Editing a minibinder against glycine cleavage system H protein

The target is bacterial glycine cleavage system H protein.

Target sequence: MSAVPENLKYSEDHEWVKIEDNVAIIGITMHAAESLGDIVYIDVDSLGKDLKQFEKFGEIESVKAVSDLFVPVSGKVVEINEELTNNPEYVNEDCYEKGWIIKLEVENSNDLEKLLGSSDYEKII

Starting binder sequence: RARLYASHPLPFGLSLMVRIESDDPEIYHARLRARRGEISVEEAARIARERGYTATLRVVPRVRL

Structure prediction before any mutation:
């Protein structure tokens, strides 16, 4: 059973977002992490870039697959979780807390209107 | 013992991935060069094997979740 916290928003690409003021904290869902398997590397080369909603911000690699990562909202990448360099398994172990991947400075709060609440996200996984 | 990973894309939605078992800083840097595309993942594996480390190559899919 894959946890889907009620206090977050979700994309169809299986990224979660938590808004704190004008900063979006972003990671992948438990469902995505379970589908990928043991995470071994996360590559984010977008620090400092302005991204449009659903644009690729990086890649995530597991022992069995590679996947692209997409921003759920438009904004500027202002922080990367540097703990994931040496501890990529945090994404498997604690995807909604220690496993956060990037922080964005949100450009347009209306982007949240295209995202899924927890109930709607549960319907697609 | 550290496990180091690098990959590069292949045709048909695949990627070639290397896993290297090494704590050697020079192997860590060879893996970074492979991630940057400066050398291939095959070459990174060869460098690691020449130094006595285990290196495994696998083809994995690129997936959309």
């Amino acid at each position: 059973m894959s946890a889907v916290p009620e206090n977050l928003k979700y994309s169809e690409d299986h990224e979660w977002v938590k808004i704190e003021d004008n900063v979006a904290i972003i990671g992948i869902t438990m469902h995505a992490a379970e589908s990928l398997g043991d995470i071994v590397y996360i590559d984010v080369d977008s620090l400092g870039k302005d991204l449009k909603q659903f644009e690729k911000f990086g890649e995530i690699e597991s022992v069995k697959a590679v996947s692209d990562l997409f921003v759920p909202v438009s904004g500027k990448v202002v922080e990367i979780n540097e703990e994931l360099t040496n501890n990529p398994e945090y994404v498997n172990e604690d995807c909604y807390e220690k496993g956060w991947i990037i922080k964005l400075e949100v450009e347009n709060s209306n982007d949240l209107e295209k995202l899924l609440g927890s109930s709607d996200y549960e319907k697609i996984i | 013992r550290a496990r180091l990973y690098a990959s590069h894309p292949l045709p048909f939605g695949l990627s070639l991935m290397v896993r290297i078992e090494s704590d050697d800083p020079e192997i860590y840097h060879a893996r970074l060069r492979a991630r940057r595309g400066e050398i291939s993942v095959e070459e990174a594996a060869r460098i690691a094997r020449e130094r006595g480390y285990t290196a495994t190559l696998r083809v994995v899919p690129r997936v959309r979740l």

All structures and binding changes here are a model's predictions, not measurements.

Step 1. Q: Is the binder's p.Arg19Met variant predicted to retain less affinity than the starting design? A: No, it is predicted to hold more, and becomes the incumbent, the best design so far. Neither arginine nor methionine at this second-strand position keeps hold of the target, so contacts do not explain the gain.

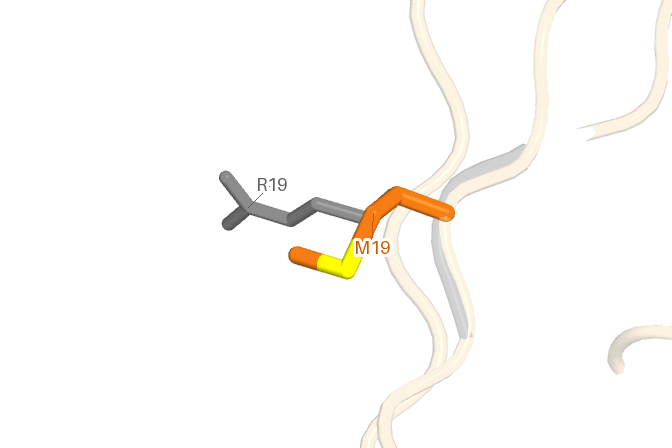
The p.Arg19Met edit, old side chain gray and new orange; target residues, blue in close-ups, are too distant to appear. Throughout, dashed lines are the polar contacts of just the one model drawn; the text counts only contacts that most of the models share.

Step 2. Q: How would you describe the predicted impact of p.Arg1Pro + p.Phe12Gly + p.Met17Gln + p.Arg58Thr? A: Strongly negative, and the variant cannot be placed reliably. In the incumbent, binder Arg58 hydrogen-bonds to the backbone of target Val63, binder Met17 grazes the target, and binder Arg1 and Phe12 make no lasting contact. No single edit can be blamed.

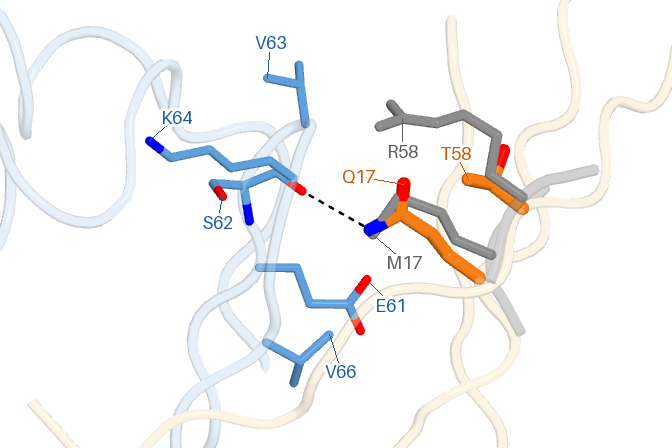
The p.Met17Gln + p.Arg58Thr edits with target Glu61, Ser62, Val63, Lys64 and Val66.

Step 3. Q: Would swapping the incumbent for the p.Met17Gln variant improve predicted binding? A: No, it is a setback. On the binder's second strand, Met17 brushes target Glu61, Ser62, Val63 and Val66. Glutamine packs against Glu61 and hydrogen-bonds to it and the Ser62 backbone. Perhaps these bonds do not repay the cost of taking an amide out of water in this setting.

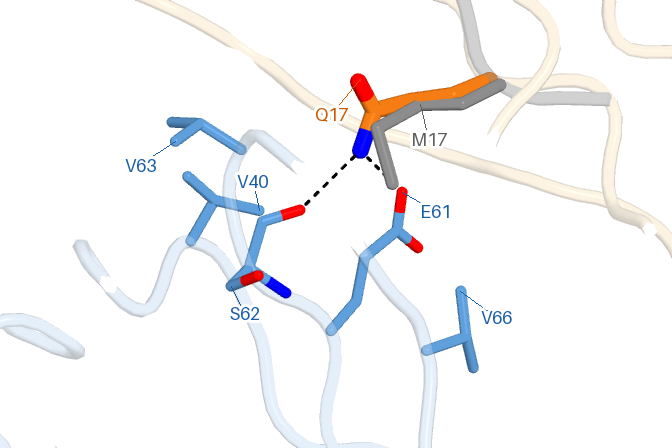
The p.Met17Gln edit with target Val40, Glu61, Ser62, Val63 and Val66.

Step 4. Q: Does p.Arg1Gln + p.Ala2Val + p.Met17Val + p.Val41Leu reduce modelled affinity? A: Yes, it seems to fall sharply, and no dependable complex emerges. Of the replaced binder residues, only Met17 touches the target, and lightly, so contacts leave the drop unexplained.

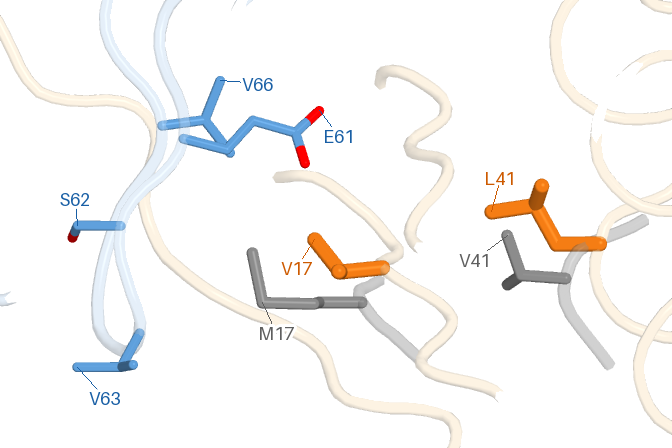
The p.Met17Val + p.Val41Leu edits with target Glu61, Ser62, Val63 and Val66.

Step 5. Q: Is p.Arg35Lys + p.Arg62Lys expected to let the binder engage more strongly? A: No, the prediction is much weaker, with uncertain placement. Binder Arg35, on the first helix, packs against and hydrogen-bonds to target Tyr41 and forms a salt bridge with target Glu61. Arg62, in the binder's tail, pairs with target Glu59 and Asp68. Lysine keeps the charge, so arginine's reach or forked tip may matter at one or both sites.

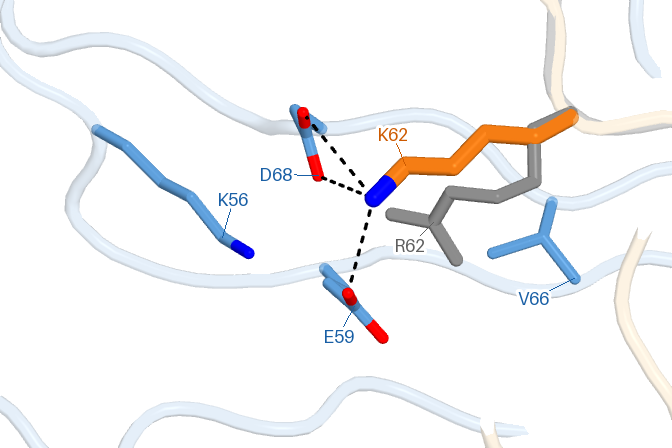
The p.Arg62Lys edit with target Lys56, Glu59, Val66 and Asp68.

Step 6. Q: Does the p.Arg35Gln + p.Pro61Tyr + p.Arg62Asn + p.Leu65Met variant retain less computed affinity than the incumbent? A: Yes, far less is predicted, and its position is unresolved. Both salt-bridging arginines go. So do binder Pro61, whose backbone pairs with target Val66, and binder Leu65, which rests on the target helix at Ala32, Ser35 and Leu36. Their contributions cannot be separated.

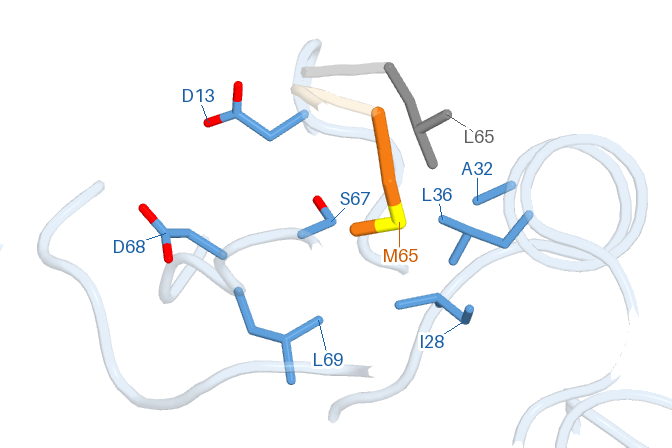
The p.Leu65Met edit with target residues including Ile28, Ala32 and Leu36.

Step 7. Q: What is the expected impact of p.Met17Ser + p.Arg58Met + p.Pro61Glu + p.Val63Tyr on binding? A: Very negative, most likely, with no trustworthy arrangement modelled. Binder Pro61 and Val63 both form backbone hydrogen bonds with target Val66. Adding charge and bulk there could disturb this strand pairing, although the other edits may contribute.

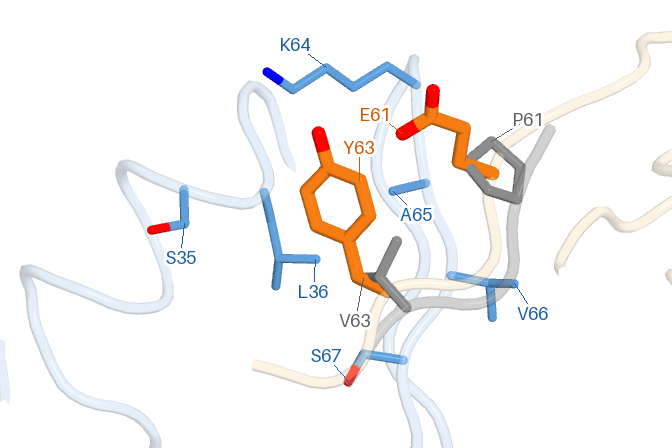
The p.Pro61Glu + p.Val63Tyr edits with target residues including Ala65, Val66 and Ser67.

Step 8. Q: Would replacing the incumbent with the p.Arg35Met variant improve predicted binding? A: No, it is a large setback. Methionine still lies against target Tyr41 but loses arginine's hydrogen bond to it and the salt bridge to target Glu61. Nonpolar packing alone appears insufficient here.

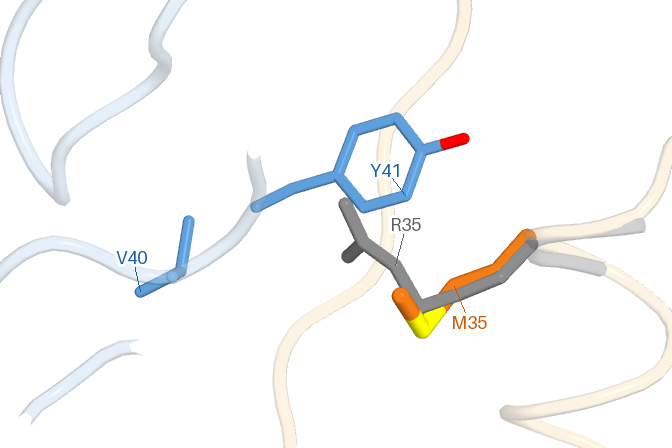
The p.Arg35Met edit with target Val40 and Tyr41, the old binder overlaid on the new pose.

Step 9. Q: Does p.Ser15Met + p.Arg58Thr reduce the binder's predicted affinity? A: No, it seems to rise greatly, and both edits join the incumbent. On the binder's second strand, Ser15 only skims target Val66, whereas Met15 packs against it. Binder Thr58 gives up arginine's bond to the target Val63 backbone. Elsewhere, binder Arg35 gains a salt bridge to target Asp43, and binder Arg62 leaves Val66. Better nonpolar cover for that valine is a plausible reason, but neither edit is tested alone.

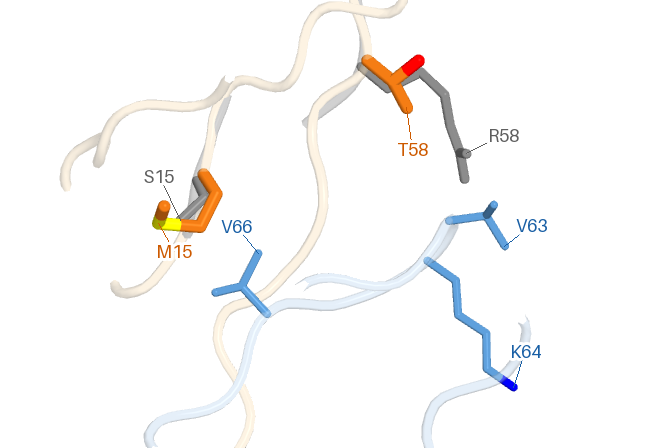
The p.Ser15Met + p.Arg58Thr edits with target Val63, Lys64 and Val66.

Step 10. Q: Will p.Arg31Met + p.Arg62His let the modelled binder engage more strongly? A: No, weaker binding is predicted. Binder His62 lies against target Val66 and hydrogen-bonds to target Asp68, but lacks arginine's salt bridges to Glu59 and Asp68. A mostly neutral histidine probably suits that acidic pair less well. However, binder position 31 also loses its faint touch on target Tyr41, and binder Arg35 loses its salt bridges.

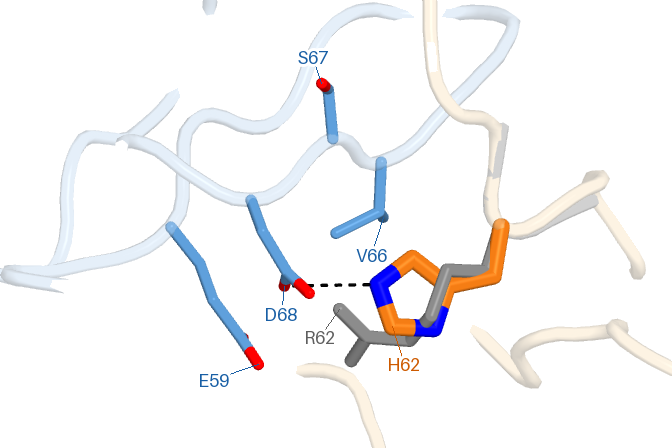
The p.Arg62His edit with target Glu59, Val66, Ser67 and Asp68.

Step 11. Q: Made on the current incumbent, does the p.Met17Gln variant retain less predicted affinity? A: Yes, it is expected to retain less. Glutamine again trades methionine's light contacts for hydrogen bonds to target Glu61 and the Ser62 backbone, while binder Arg35 lets go of target Asp43. Added hydrogen bonds need not improve a design.

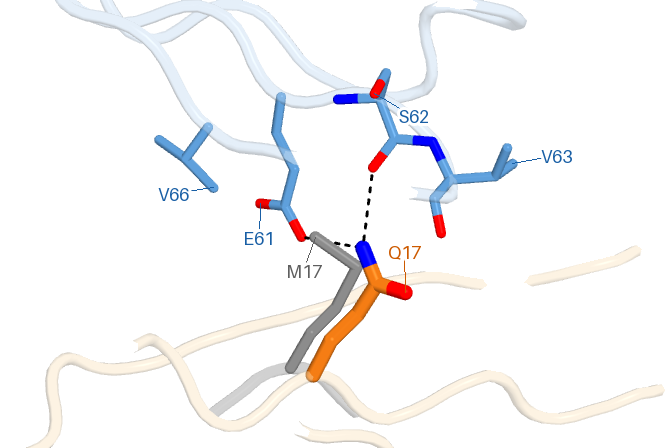
The p.Met17Gln edit with target Glu61, Ser62, Val63 and Val66.

Step 12. Q: How would you describe the computed impact of p.Tyr5Leu + p.Val63Ala + p.Arg64Lys + p.Leu65Val? A: Heavily negative, leaving the binding geometry in doubt. Binder Tyr5 sits on target Val40, binder Val63 on target Ala65, and binder Leu65 on target Ala32 and Leu36. All shrink, which may loosen the packing. Binder Arg64's salt bridge to target Asp13 may suffer too.

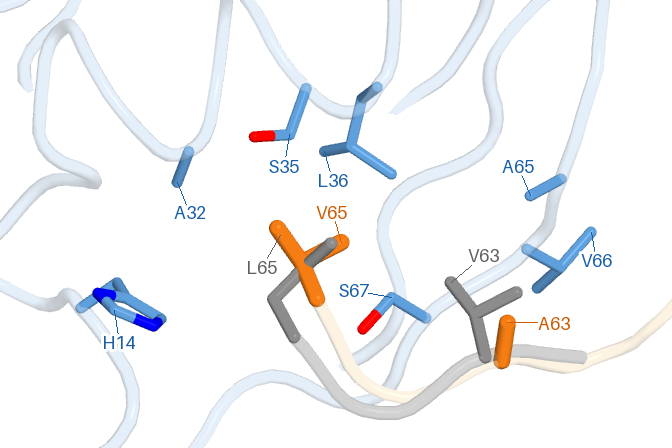
The p.Val63Ala + p.Leu65Val edits with target residues including Ala32, Leu36 and Ala65.

Step 13. Q: Would adopting p.Gly13Asn + p.Val60Ile improve predicted binding? A: No, it is a lateral change, and the incumbent stays. Binder loop position 13 makes no lasting contact either way. On the binder's third strand, Ile60 rests on target Lys64 and Ala65 as valine does. Binder Tyr5 and Met17 gain packing against target Val63, perhaps offsetting binder Arg35's lost bonds to target Tyr41 and Asp43.

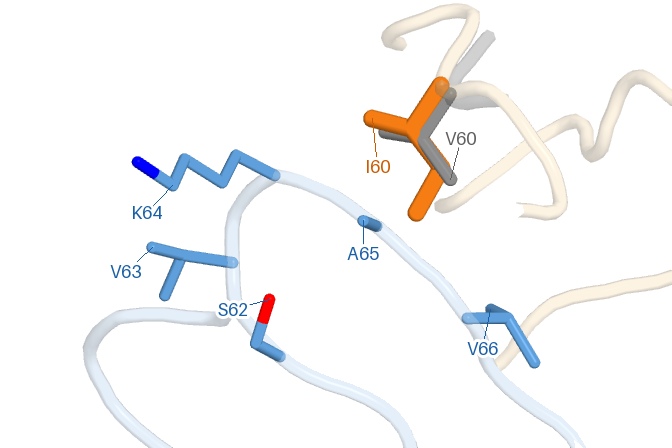
The p.Val60Ile edit with target Ser62 through Val66.

Step 14. Q: Does p.Tyr5Leu + p.Arg35Asn reduce computed affinity? A: Yes, it seems to decrease steeply. Binder Leu5 loses tyrosine's hold on target Val40. Binder Asn35 hydrogen-bonds to target Tyr41 but lacks arginine's packing there and its salt bridges to target Asp43 and Glu61. New contacts from binder Arg3, Leu4 and Met19 apparently cannot compensate for the shorter side chains.

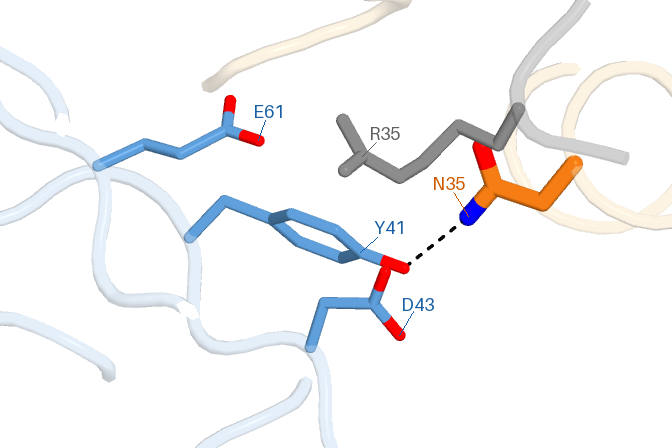
The p.Arg35Asn edit with target Tyr41, Asp43 and Glu61.

Step 15. Q: Is p.Arg62Asn + p.Val63Leu + p.Arg64Tyr + p.Leu65Ile predicted to strengthen engagement? A: No, it is predicted to weaken greatly, with no reliable fit. The binder's tail loses the charges that pair with target Asp13, Glu59 and Asp68, and its nonpolar side chains change shape. Either change could be responsible.

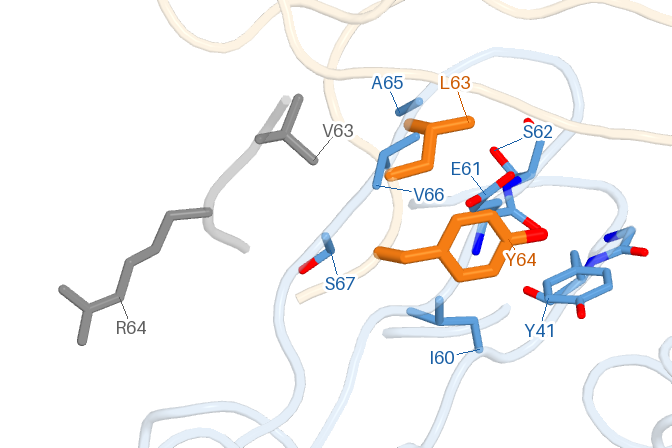
The p.Val63Leu + p.Arg64Tyr edits overlaid on the earlier design's pose, with target residues including Ala65, Val66 and Ser67.

Step 16. Q: Does the p.Ser7Arg + p.Pro61Lys variant retain less modelled affinity than the incumbent? A: Yes, much less is expected, and where it sits is unclear. Ser7, on the binder's first strand, hydrogen-bonds to target Glu61. Arginine might crowd that spot despite its complementary charge, or losing the rigid proline might loosen backbone pairing with target Val66.

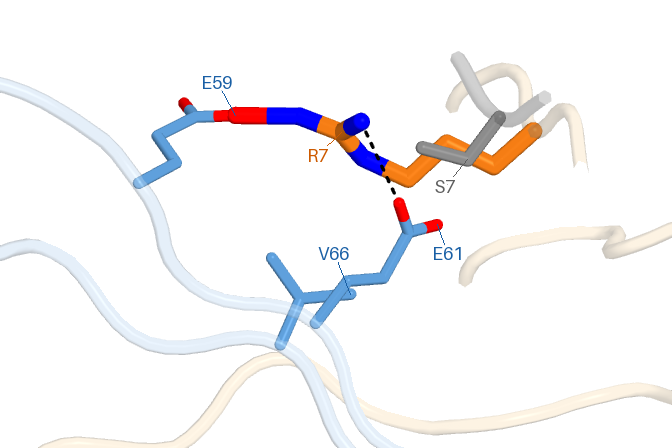
The p.Ser7Arg edit with target Glu59, Glu61 and Val66.

Step 17. Q: What impact is p.Val60Lys predicted to have on binding? A: A large negative one, most likely. Lysine keeps valine's packing against target Lys64 and Ala65, and adds packing against Val66, a hydrogen bond to the Ser62 backbone and a salt bridge to Glu61. Binder Arg35 meanwhile loses its bonds to target Tyr41 and Glu61. Partly burying a positive charge beside target Lys64 may cost more than the new contacts return.

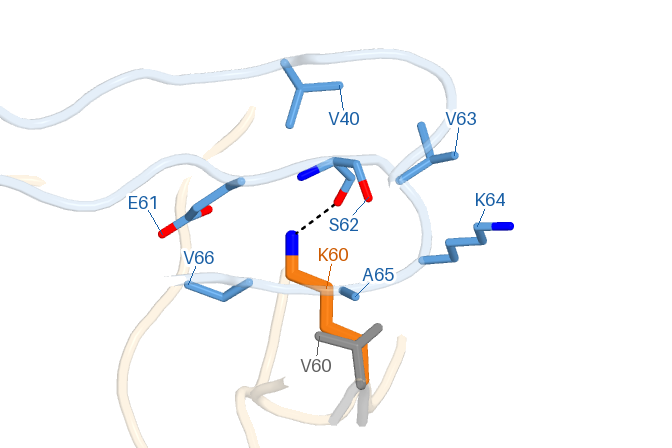
The p.Val60Lys edit with target Val40 and Glu61 through Val66.

Step 18. Q: Would swapping the incumbent for the p.Met17Gln + p.Ala44Leu + p.Thr56Arg + p.Val60Ile variant improve predicted binding? A: Yes, it is an improvement, and all four edits are kept. Binder Gln17 replaces light contacts with hydrogen bonds to target Glu61 and the Ser62 backbone, while binder Ile60 preserves valine's packing. Binder positions 44 and 56 have no persistent target contact before or after. Binder Tyr5 gains packing against target Val63 and binder Tyr28 hydrogen-bonds to target Asn86, but binder Arg35 keeps only its packing against target Tyr41. Since p.Met17Gln loses when alone, context seems to matter, though the contacts do not settle how.

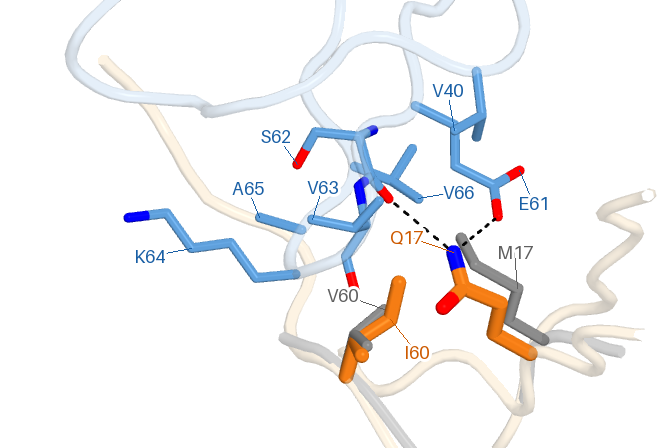
The p.Met17Gln + p.Val60Ile edits with target Val40 and Glu61 through Val66.

The best design carries p.Ser15Met + p.Met17Gln + p.Arg19Met + p.Ala44Leu + p.Thr56Arg + p.Arg58Thr + p.Val60Ile and is predicted to bind far better than the start, in a confidently modelled complex.

Final binder sequence: RARLYASHPLPFGLMLQVMIESDDPEIYHARLRARRGEISVEELARIARERGYTARLTVIPRVRL

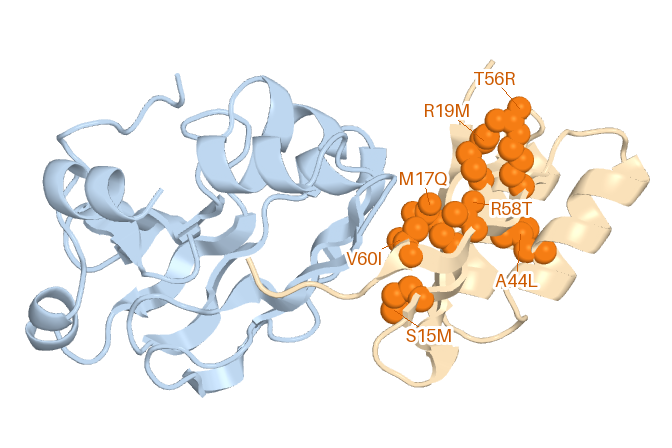
The final complex, target pale blue and binder pale orange, with side chains that differ from the start as orange spheres.

The predictions favor a binder that pairs its backbone with target Val66, here through binder Pro61 and Val63, and surrounds that pairing with nonpolar side chains. On the binder, these are Met15 against target Val66, valine or isoleucine at 60 against target Lys64 and Ala65, Tyr5 against target Val40, and Leu65 against target Ala32 and Leu36.

They also favor arginine at binder position 62 for target Glu59 and Asp68, at 64 for target Asp13, and at 35 against target Tyr41, although Arg35's salt bridges are absent from the best design. There, target Glu61 takes hydrogen bonds from the binder's small Ser7 and from Gln17, which is favored only alongside other edits.

The clearest things to avoid are methionine at binder position 35, lysine at 60 and glutamine at 17 on its own. Replacing the tail arginines or shrinking the packing residues also looks unfavorable, though that evidence comes from combined edits.